Target, a DUF3310 domain-containing protein: MNYSMNGTEQENALMPKDNVNHPDHYTQGGVECIDAITAATVNKTGIEAVCVANVIKYLWRYELKNGEEDVRKAQWYLNRLVAELEKQHESGN

Starting design, a 64-residue minibinder: MTKTAKEYLEEGVALYLEKIAESGLDEDEEYDEPYMAIYSFEYFEKNGLDLIDFMILFDEWWDD

This is the structural model for those sequences.
Amino acid sequence: MNYSMNGTEQENALMPKDNVNHPDHYTQGGVECIDAITAATVNKTGIEAVCVANVIKYLWRYELKNGEEDVRKAQWYLNRLVAELEKQHESGN
Amino acid sequence: MTKTAKEYLEEGVALYLEKIAESGLDEDEEYDEPYMAIYSFEYFEKNGLDLIDFMILFDEWWDD
């Protein structure tokens, strides 16, 4: 039940790229979902950050998890992000 | 007092659930998870913890 979050021997997600018979070279270097989230949110905080993070998460994994439901969750977070940006426009600077 | 990031996440979720119960909001809706994530992240971030830790912990917590 408890995985080692101790961060020691779980190197499965960071395997060298030469171990991959992966057909999609767009992910060069074994980009993990969390790394994509990190890059996309590096300068974001609050609602914008969590919305962007979840859009990426659900679009990354939907085929492996809940399919259409996960895509709809991504849609929810994207719509929430749009609403936040619209609110910021009205507030101005 | 060495509160862990997981404990902050659980506190934020508990605060959200308490708010729902006290306010009488109907949370039988299909997408309760997104509201919970947004509210609990606010608490998490307020306590100085970052988004990446939240995403990992919340994803594990929700799936359990």

The site on the target is mostly helical. It has a largely nonpolar stretch (I34, I47, A49, V50, A53), an aromatic pair (W76, Y77) and several basic residues (K57, R61, K65, R72, K73). The binder meets it with helices 2 and 3. All structures and effects here are computed rather than measured, with each effect coming from a comparison of predicted interfaces.

Step 1 is L17Y+Y31F+P34N. Binder L17 in helix 1 and Y31 in a loop have no stable partner on the target, while P34 in helix 2 rests against target W76 and Y77. In silico, the set should raise affinity, and it is carried forward. Y17 stays out of contact, but F31 now lies against target K73 and W76. N34 keeps proline's aromatic neighbours and adds a hydrogen bond to the target's K73 backbone. Either new interaction could explain the gain.

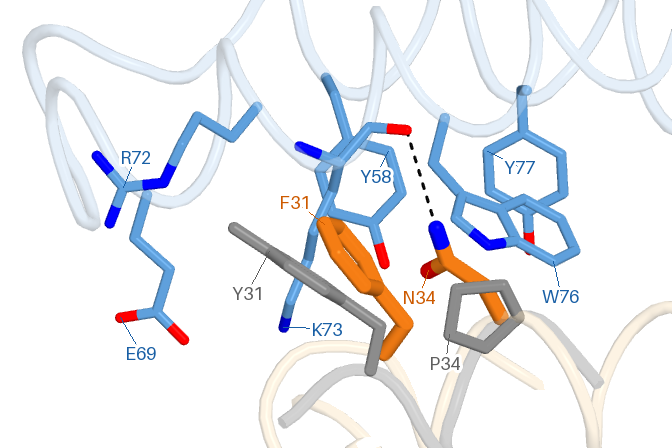
P34N and Y31F near target K73, W76 and Y77, with old side chains in gray, new ones in orange and target residues in blue. In every panel, a dashed line is a polar contact in that particular model; some don't hold up in repeat predictions, and the text doesn't count them.

Step 2 is F54W, in helix 3, where the phenylalanine only grazes target V50. This variant is a drop, predicted to bind worse than the best design so far. W54 makes fuller contact with target V50, but binder M55 loses target N54, so the larger ring may gain its contact at a neighbour's expense.

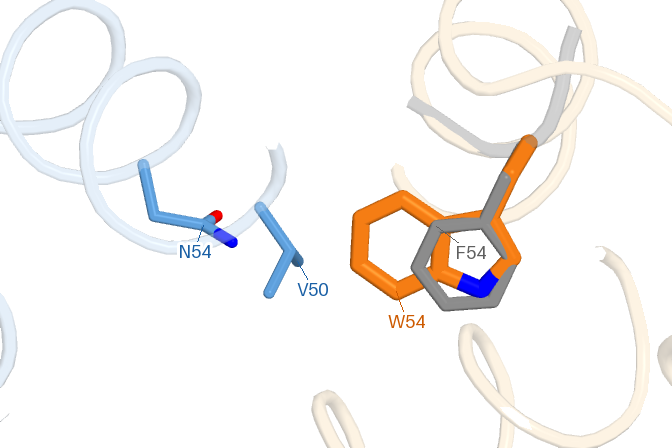
F54W beside target V50 and N54, with the old binder overlaid on the new pose.

Step 3 is E33D+I38L+D63N. Binder E33 pairs with target K57 and K73 and hydrogen-bonds to Y58. I38 touches target I47, W76 and Y77, and D63 pairs with target K57 and R61. Predicted binding resembles that of the best design so far, so the edits are not kept. D33 retains target Y58 and K73, L38 meets target W76 and R80, and N63 only skims target R61 and K65. A new backbone hydrogen bond between binder N34 and target Y77 may help offset the lost salt bridges.

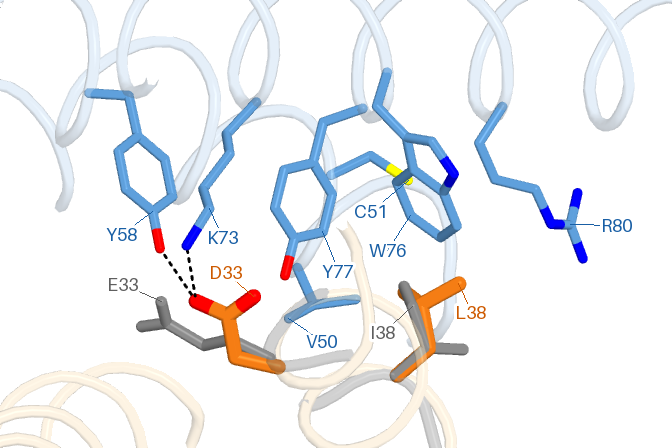
I38L and E33D among target Y58, K73, W76, Y77 and R80.

Step 4 is Y35A+D50S+M55Q. Binder Y35 leans on target W76, loop residue D50 has no regular partner, and M55 lies across target A53, N54 and K57. Checked in silico, this looks like a major downgrade. The variant cannot be placed reliably, so there are no new contacts to read. Removing an aromatic ring and making a nonpolar contact polar are both plausible causes.

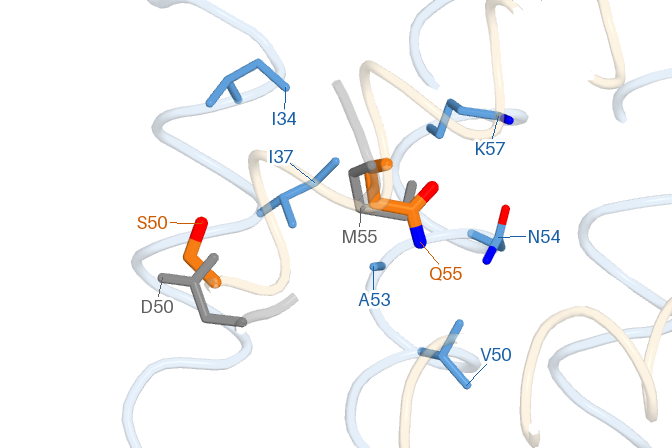
M55Q and D50S, with target V50, A53, N54 and K57.

Step 5 is E30N+E45D. Binder E30 brushes target R72 and K73 from its loop, and E45 in helix 2 hydrogen-bonds to the backbone of target G46. The pair would seem to leave predicted affinity lower. Neither new residue holds a contact, binder F31 loses target K73 and W76, and E33 loses target Y58. Contacts do appear from binder E42 to target I47 and from binder D59 to target Y26. Aspartate may be too short to reach the target backbone, though the loop edit could matter as much.

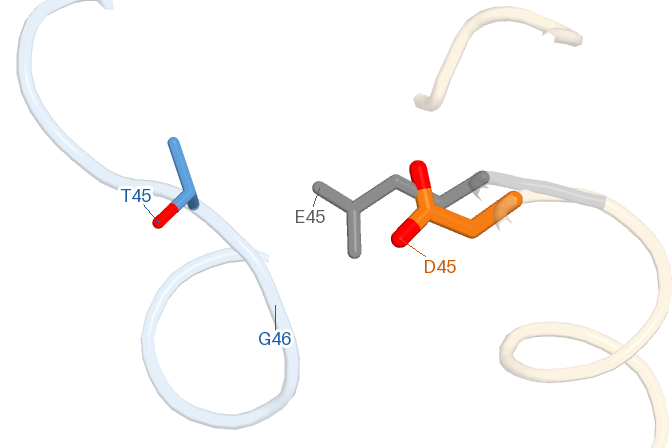
E45D beside target T45 and G46.

Step 6 is E45R+D63N, changing the binder's hydrogen-bond partner for target G46 and its salt-bridge partner for target K57 and R61. In silico, this should lower affinity sharply, and no dependable binding mode emerges. D63N was tolerated within step 3, so suspicion falls on E45R. An arginine side chain cannot replace glutamate as a hydrogen-bond acceptor, and it brings positive charge to a basic site.

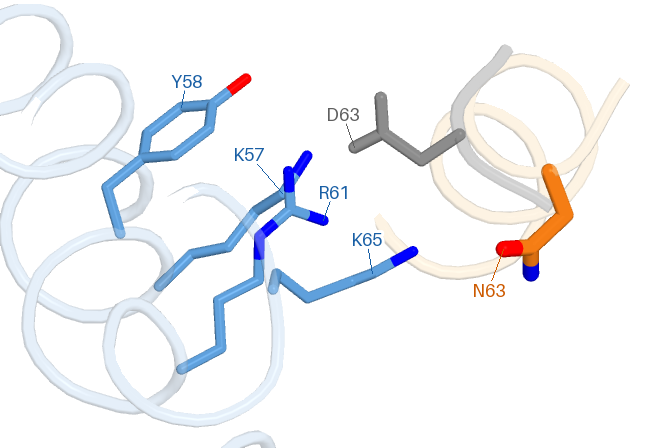
D63N near target K57, R61 and K65, with the variant overlaid on the earlier pose.

Step 7 is N34P, a reversion of the binder asparagine that bonds to the target's K73 backbone and touches W76 and Y77. The variant is expected to bind worse and is dropped. Proline still meets both rings but cannot donate the hydrogen bond. Elsewhere, binder I38 gains target R80 and binder I56 loses target I34. This single edit shows that asparagine matters in the model, probably through that bond.

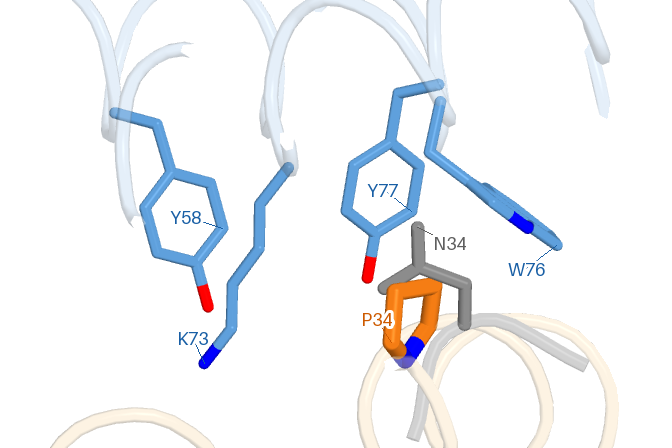
N34P with target Y58, K73, W76 and Y77.

Step 8 is F31I+D64K. Binder F31 sits against target K73 and W76, while the terminal D64 has no lasting contact. Modelled binding trails that of the best design so far. Neither new residue engages the target. Branched isoleucine probably cannot stand in for the flat ring, although the charge reversal at the tail may contribute.

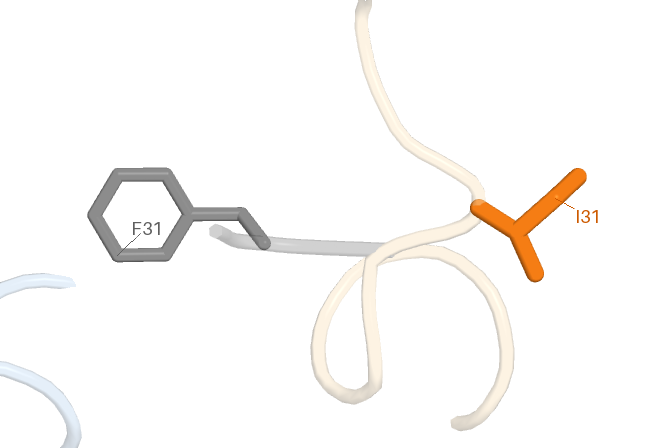
F31I, with the old binder overlaid on the new pose and no target residue near enough to draw.

Step 9 is D63A, removing the helix 3 carboxylate that pairs with target K57 and R61. Checked in silico, it looks like a wash, and D63 stays. Alanine makes no regular contact, which suggests these salt bridges add little. That is common for exposed pairs near a flexible chain end, where water competes well.

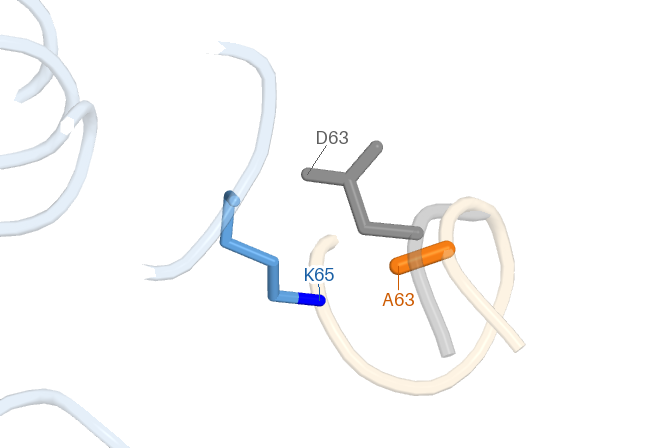
D63A near target K65, with the old binder overlaid on the new pose.

Step 10 is E33L+Y35T+L51G. Binder E33 engages target K57, Y58 and K73, Y35 touches target W76, and L51 in helix 3 nestles among target T41, A49, V50 and A53. It would seem that these edits leave predicted affinity far lower. The model finds no convincing arrangement. Lost charge pairing, a lost ring and a helix-weakening glycine in place of leucine could each be responsible.

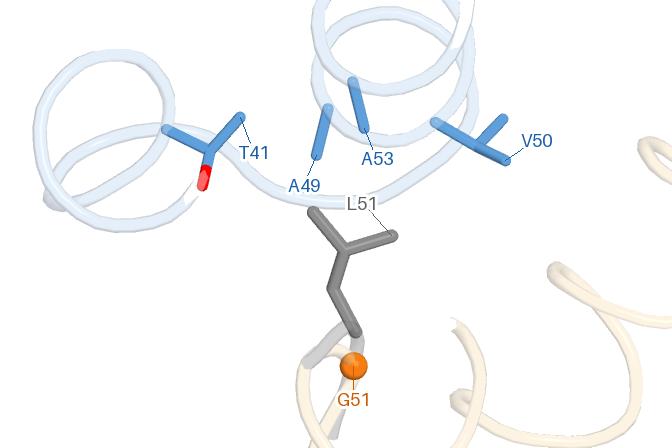
L51G among target T41, A49, V50 and A53, with the variant overlaid on the earlier pose.

Step 11 is I38V+D64N. Binder I38 in helix 2 contacts target I47, W76 and Y77, and D64 is unengaged. In silico, the pair should raise affinity, and both edits join the best design so far. V38 keeps target I47 and W76 but gives up Y77, and N64 stays free. The contacts don't explain the gain, which might come from an easier fit for valine or from the neutral tail residue.

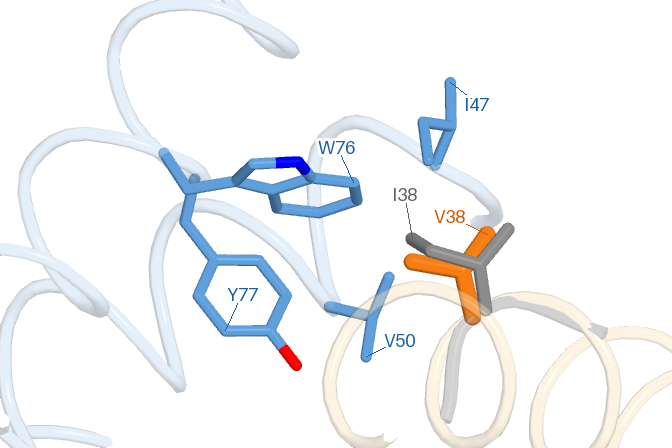
I38V near target I47, V50, W76 and Y77, with the old binder overlaid on the new pose.

Step 12 is A21K+M55I. Binder A21 in helix 1 is off the interface, while M55 spans target A53, N54 and K57. This one is a drop, with weaker predicted binding. K21 finds no partner, I55 keeps target A53 but trades N54 and K57 for L14, and binder E30 loses a salt bridge to target R72. Methionine's long, flexible chain probably follows this surface better than a branched one.

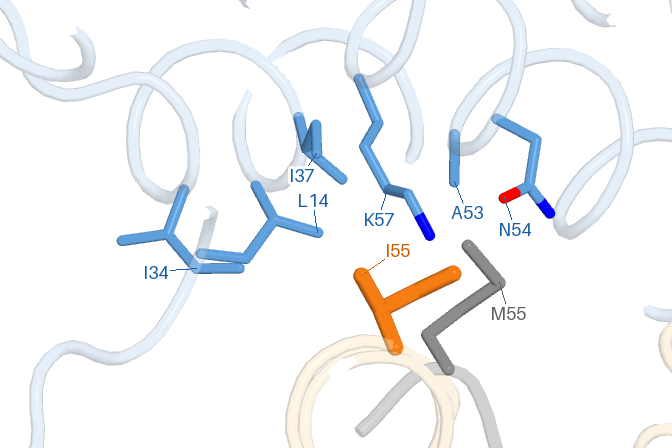
M55I with target L14, A53, N54 and K57.

Step 13 is I56L+E60V, both in helix 3. I56 touches target I34, and E60 has no consistent partner. Computed binding is on a par with the best design so far, which stays as it is. L56 adds target L14, and V60 just reaches target N12. Binder E33 picks up target K57, while D63 switches from target K57 to K65. The added contacts may be too peripheral to matter.

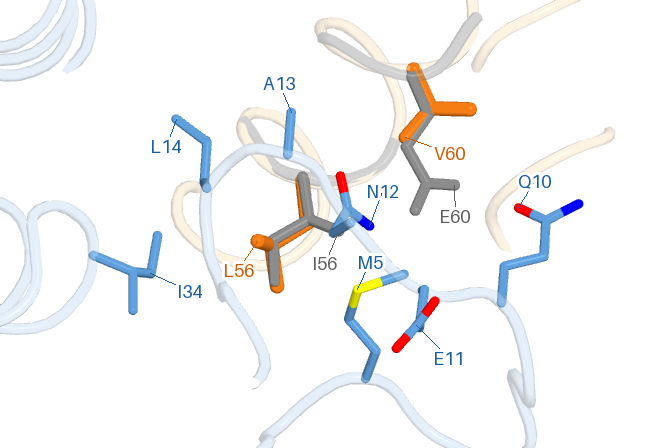
I56L and E60V near target N12, L14 and I34.

Step 14 is I20A, at a helix 1 position with no stable target contact. Checked in silico, it looks neutral and is not kept. Alanine is equally uninvolved, and the modelled fold apparently tolerates the smaller side chain.

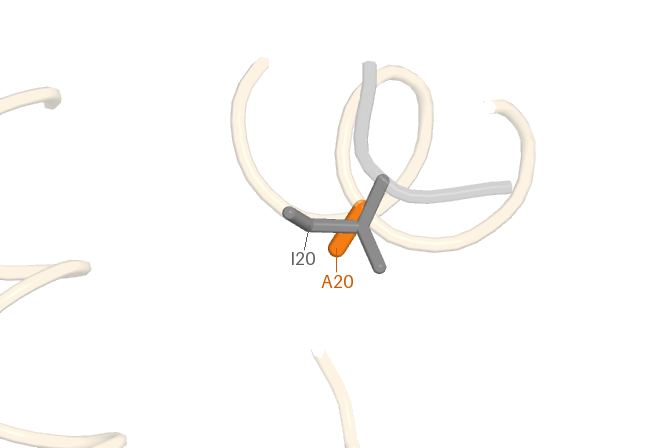
I20A, with no target residue close enough to show.

Step 15 is E29D, shortening a binder loop residue that has no persistent target contact. It would seem to leave predicted affinity higher, and it is carried forward. D29 makes no direct contact either. Binder E33 gains a salt bridge to target K57, and D63 moves from target K57 to K65. The same shifts came without benefit in step 13, so the contacts leave this gain unexplained.

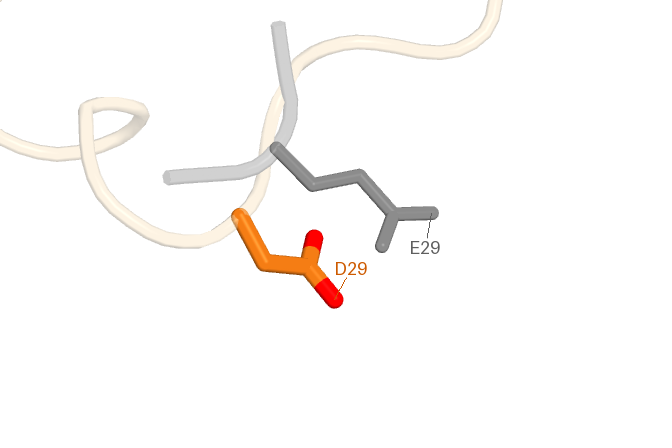
E29D, with no target residue within drawing range.

Step 16 is F31S+L51F+L57A. Binder F31 lies against target R72, K73 and W76, L51 fits among target T41, A49, V50 and A53, and L57 is off the interface. In silico, the set should lower affinity greatly, and the binder's placement becomes uncertain. Serine removes the loop's aromatic surface and phenylalanine may overfill leucine's space, but the effects cannot be separated.

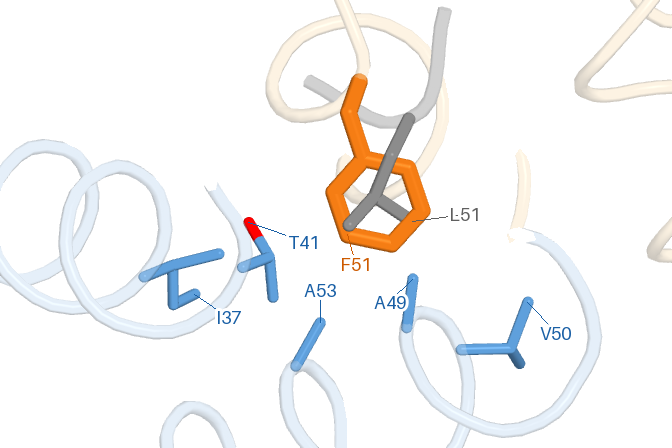
L51F among target I37, T41, A49, V50 and A53.

Step 17 is F41D+D53S+L57E. Binder F41 in helix 2 covers target G46 and V50, while D53 and L57 in helix 3 have no regular partners. The variant is dropped, as it is predicted to bind far worse. No trustworthy complex results. Putting a charge against a nonpolar patch is a likely cause, though the other edits could disturb the binder itself.

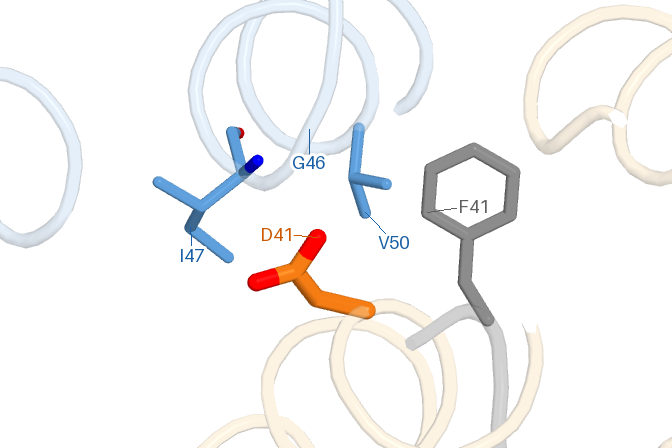
F41D beside target G46, I47 and V50.

Step 18 is Y35W+V38F+D53K. Binder Y35 touches target W76, V38 touches target I47 and W76, and D53 is unengaged. Predicted binding falls far behind that of the best design so far. W35 adds target R80, F38 swaps target W76 for V50, and K53 stays free. Binder N34 gains a backbone hydrogen bond with target Y77, while E30 loses its salt bridge to target R72. Two enlarged side chains a helical turn apart may crowd the fit around target W76.

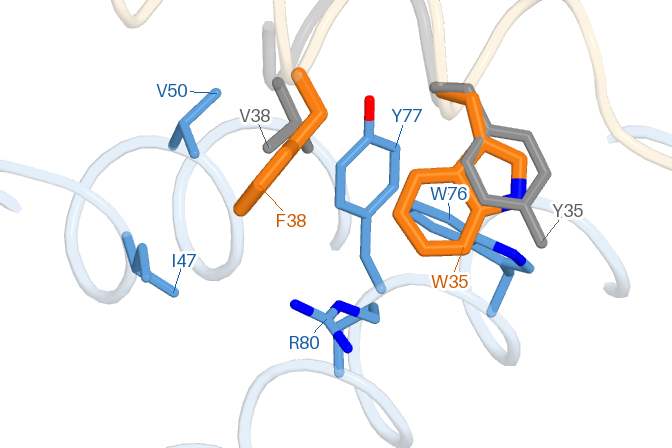
V38F and Y35W with target I47, V50, W76, Y77 and R80.

Step 19 is N34W. The binder asparagine is tucked against target K73, W76 and Y77 and bonds to the K73 backbone. Checked in silico, this looks like a severe downgrade, with no reliable docking. Tryptophan is probably too large for the spot and unable to reproduce the hydrogen bond's geometry.

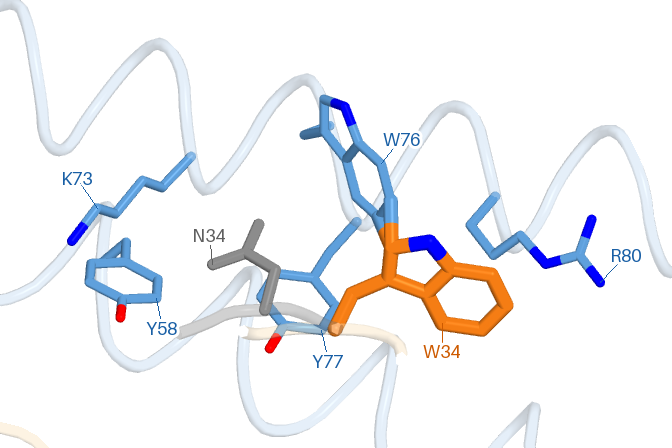
N34W near target Y58, K73, W76, Y77 and R80.

The best design overall comes from step 15 and carries L17Y+E29D+Y31F+P34N+I38V+D64N. It is predicted to bind far better than the start, and its interface is modelled with confidence.

Final sequence: MTKTAKEYLEEGVALYYEKIAESGLDEDDEFDENYMAVYSFEYFEKNGLDLIDFMILFDEWWDN

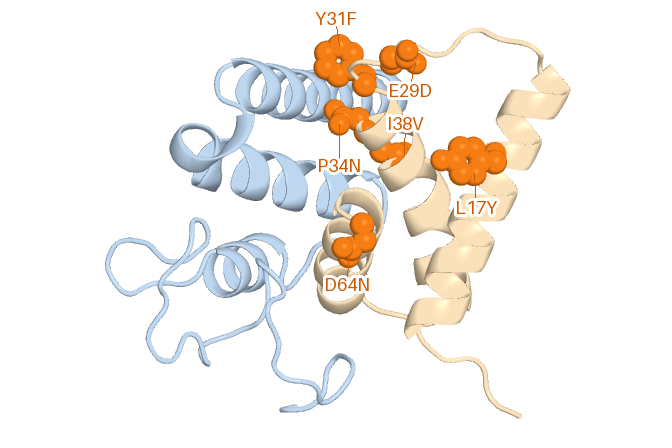
The final complex, with the target in pale blue, the binder in pale orange and side chains that differ from the start as orange spheres.

For this target, the predictions favor a close fit around its K73, W76 and Y77. The clearest preference is for asparagine at binder position 34, which bonds to the target backbone and outperforms both proline and tryptophan. Combined edits also point to phenylalanine at 31, tyrosine at 35 and a compact aliphatic residue at 38. Along the target's nonpolar stretch they favor keeping binder F41, L51 and a flexible M55, with E45 reaching the backbone of target G46, although none of these was tested alone.

Binder acids at 30, 33 and 59 complement the target's basic residues, while the one at 63 appears dispensable. Aspartate is favored over glutamate at 29 despite making no direct contact. The predictions argue against extra bulk at 34 and 54 and, less directly, against large rings at 38 or 51, arginine at 45, and polar or tiny replacements for the hydrophobic contact residues.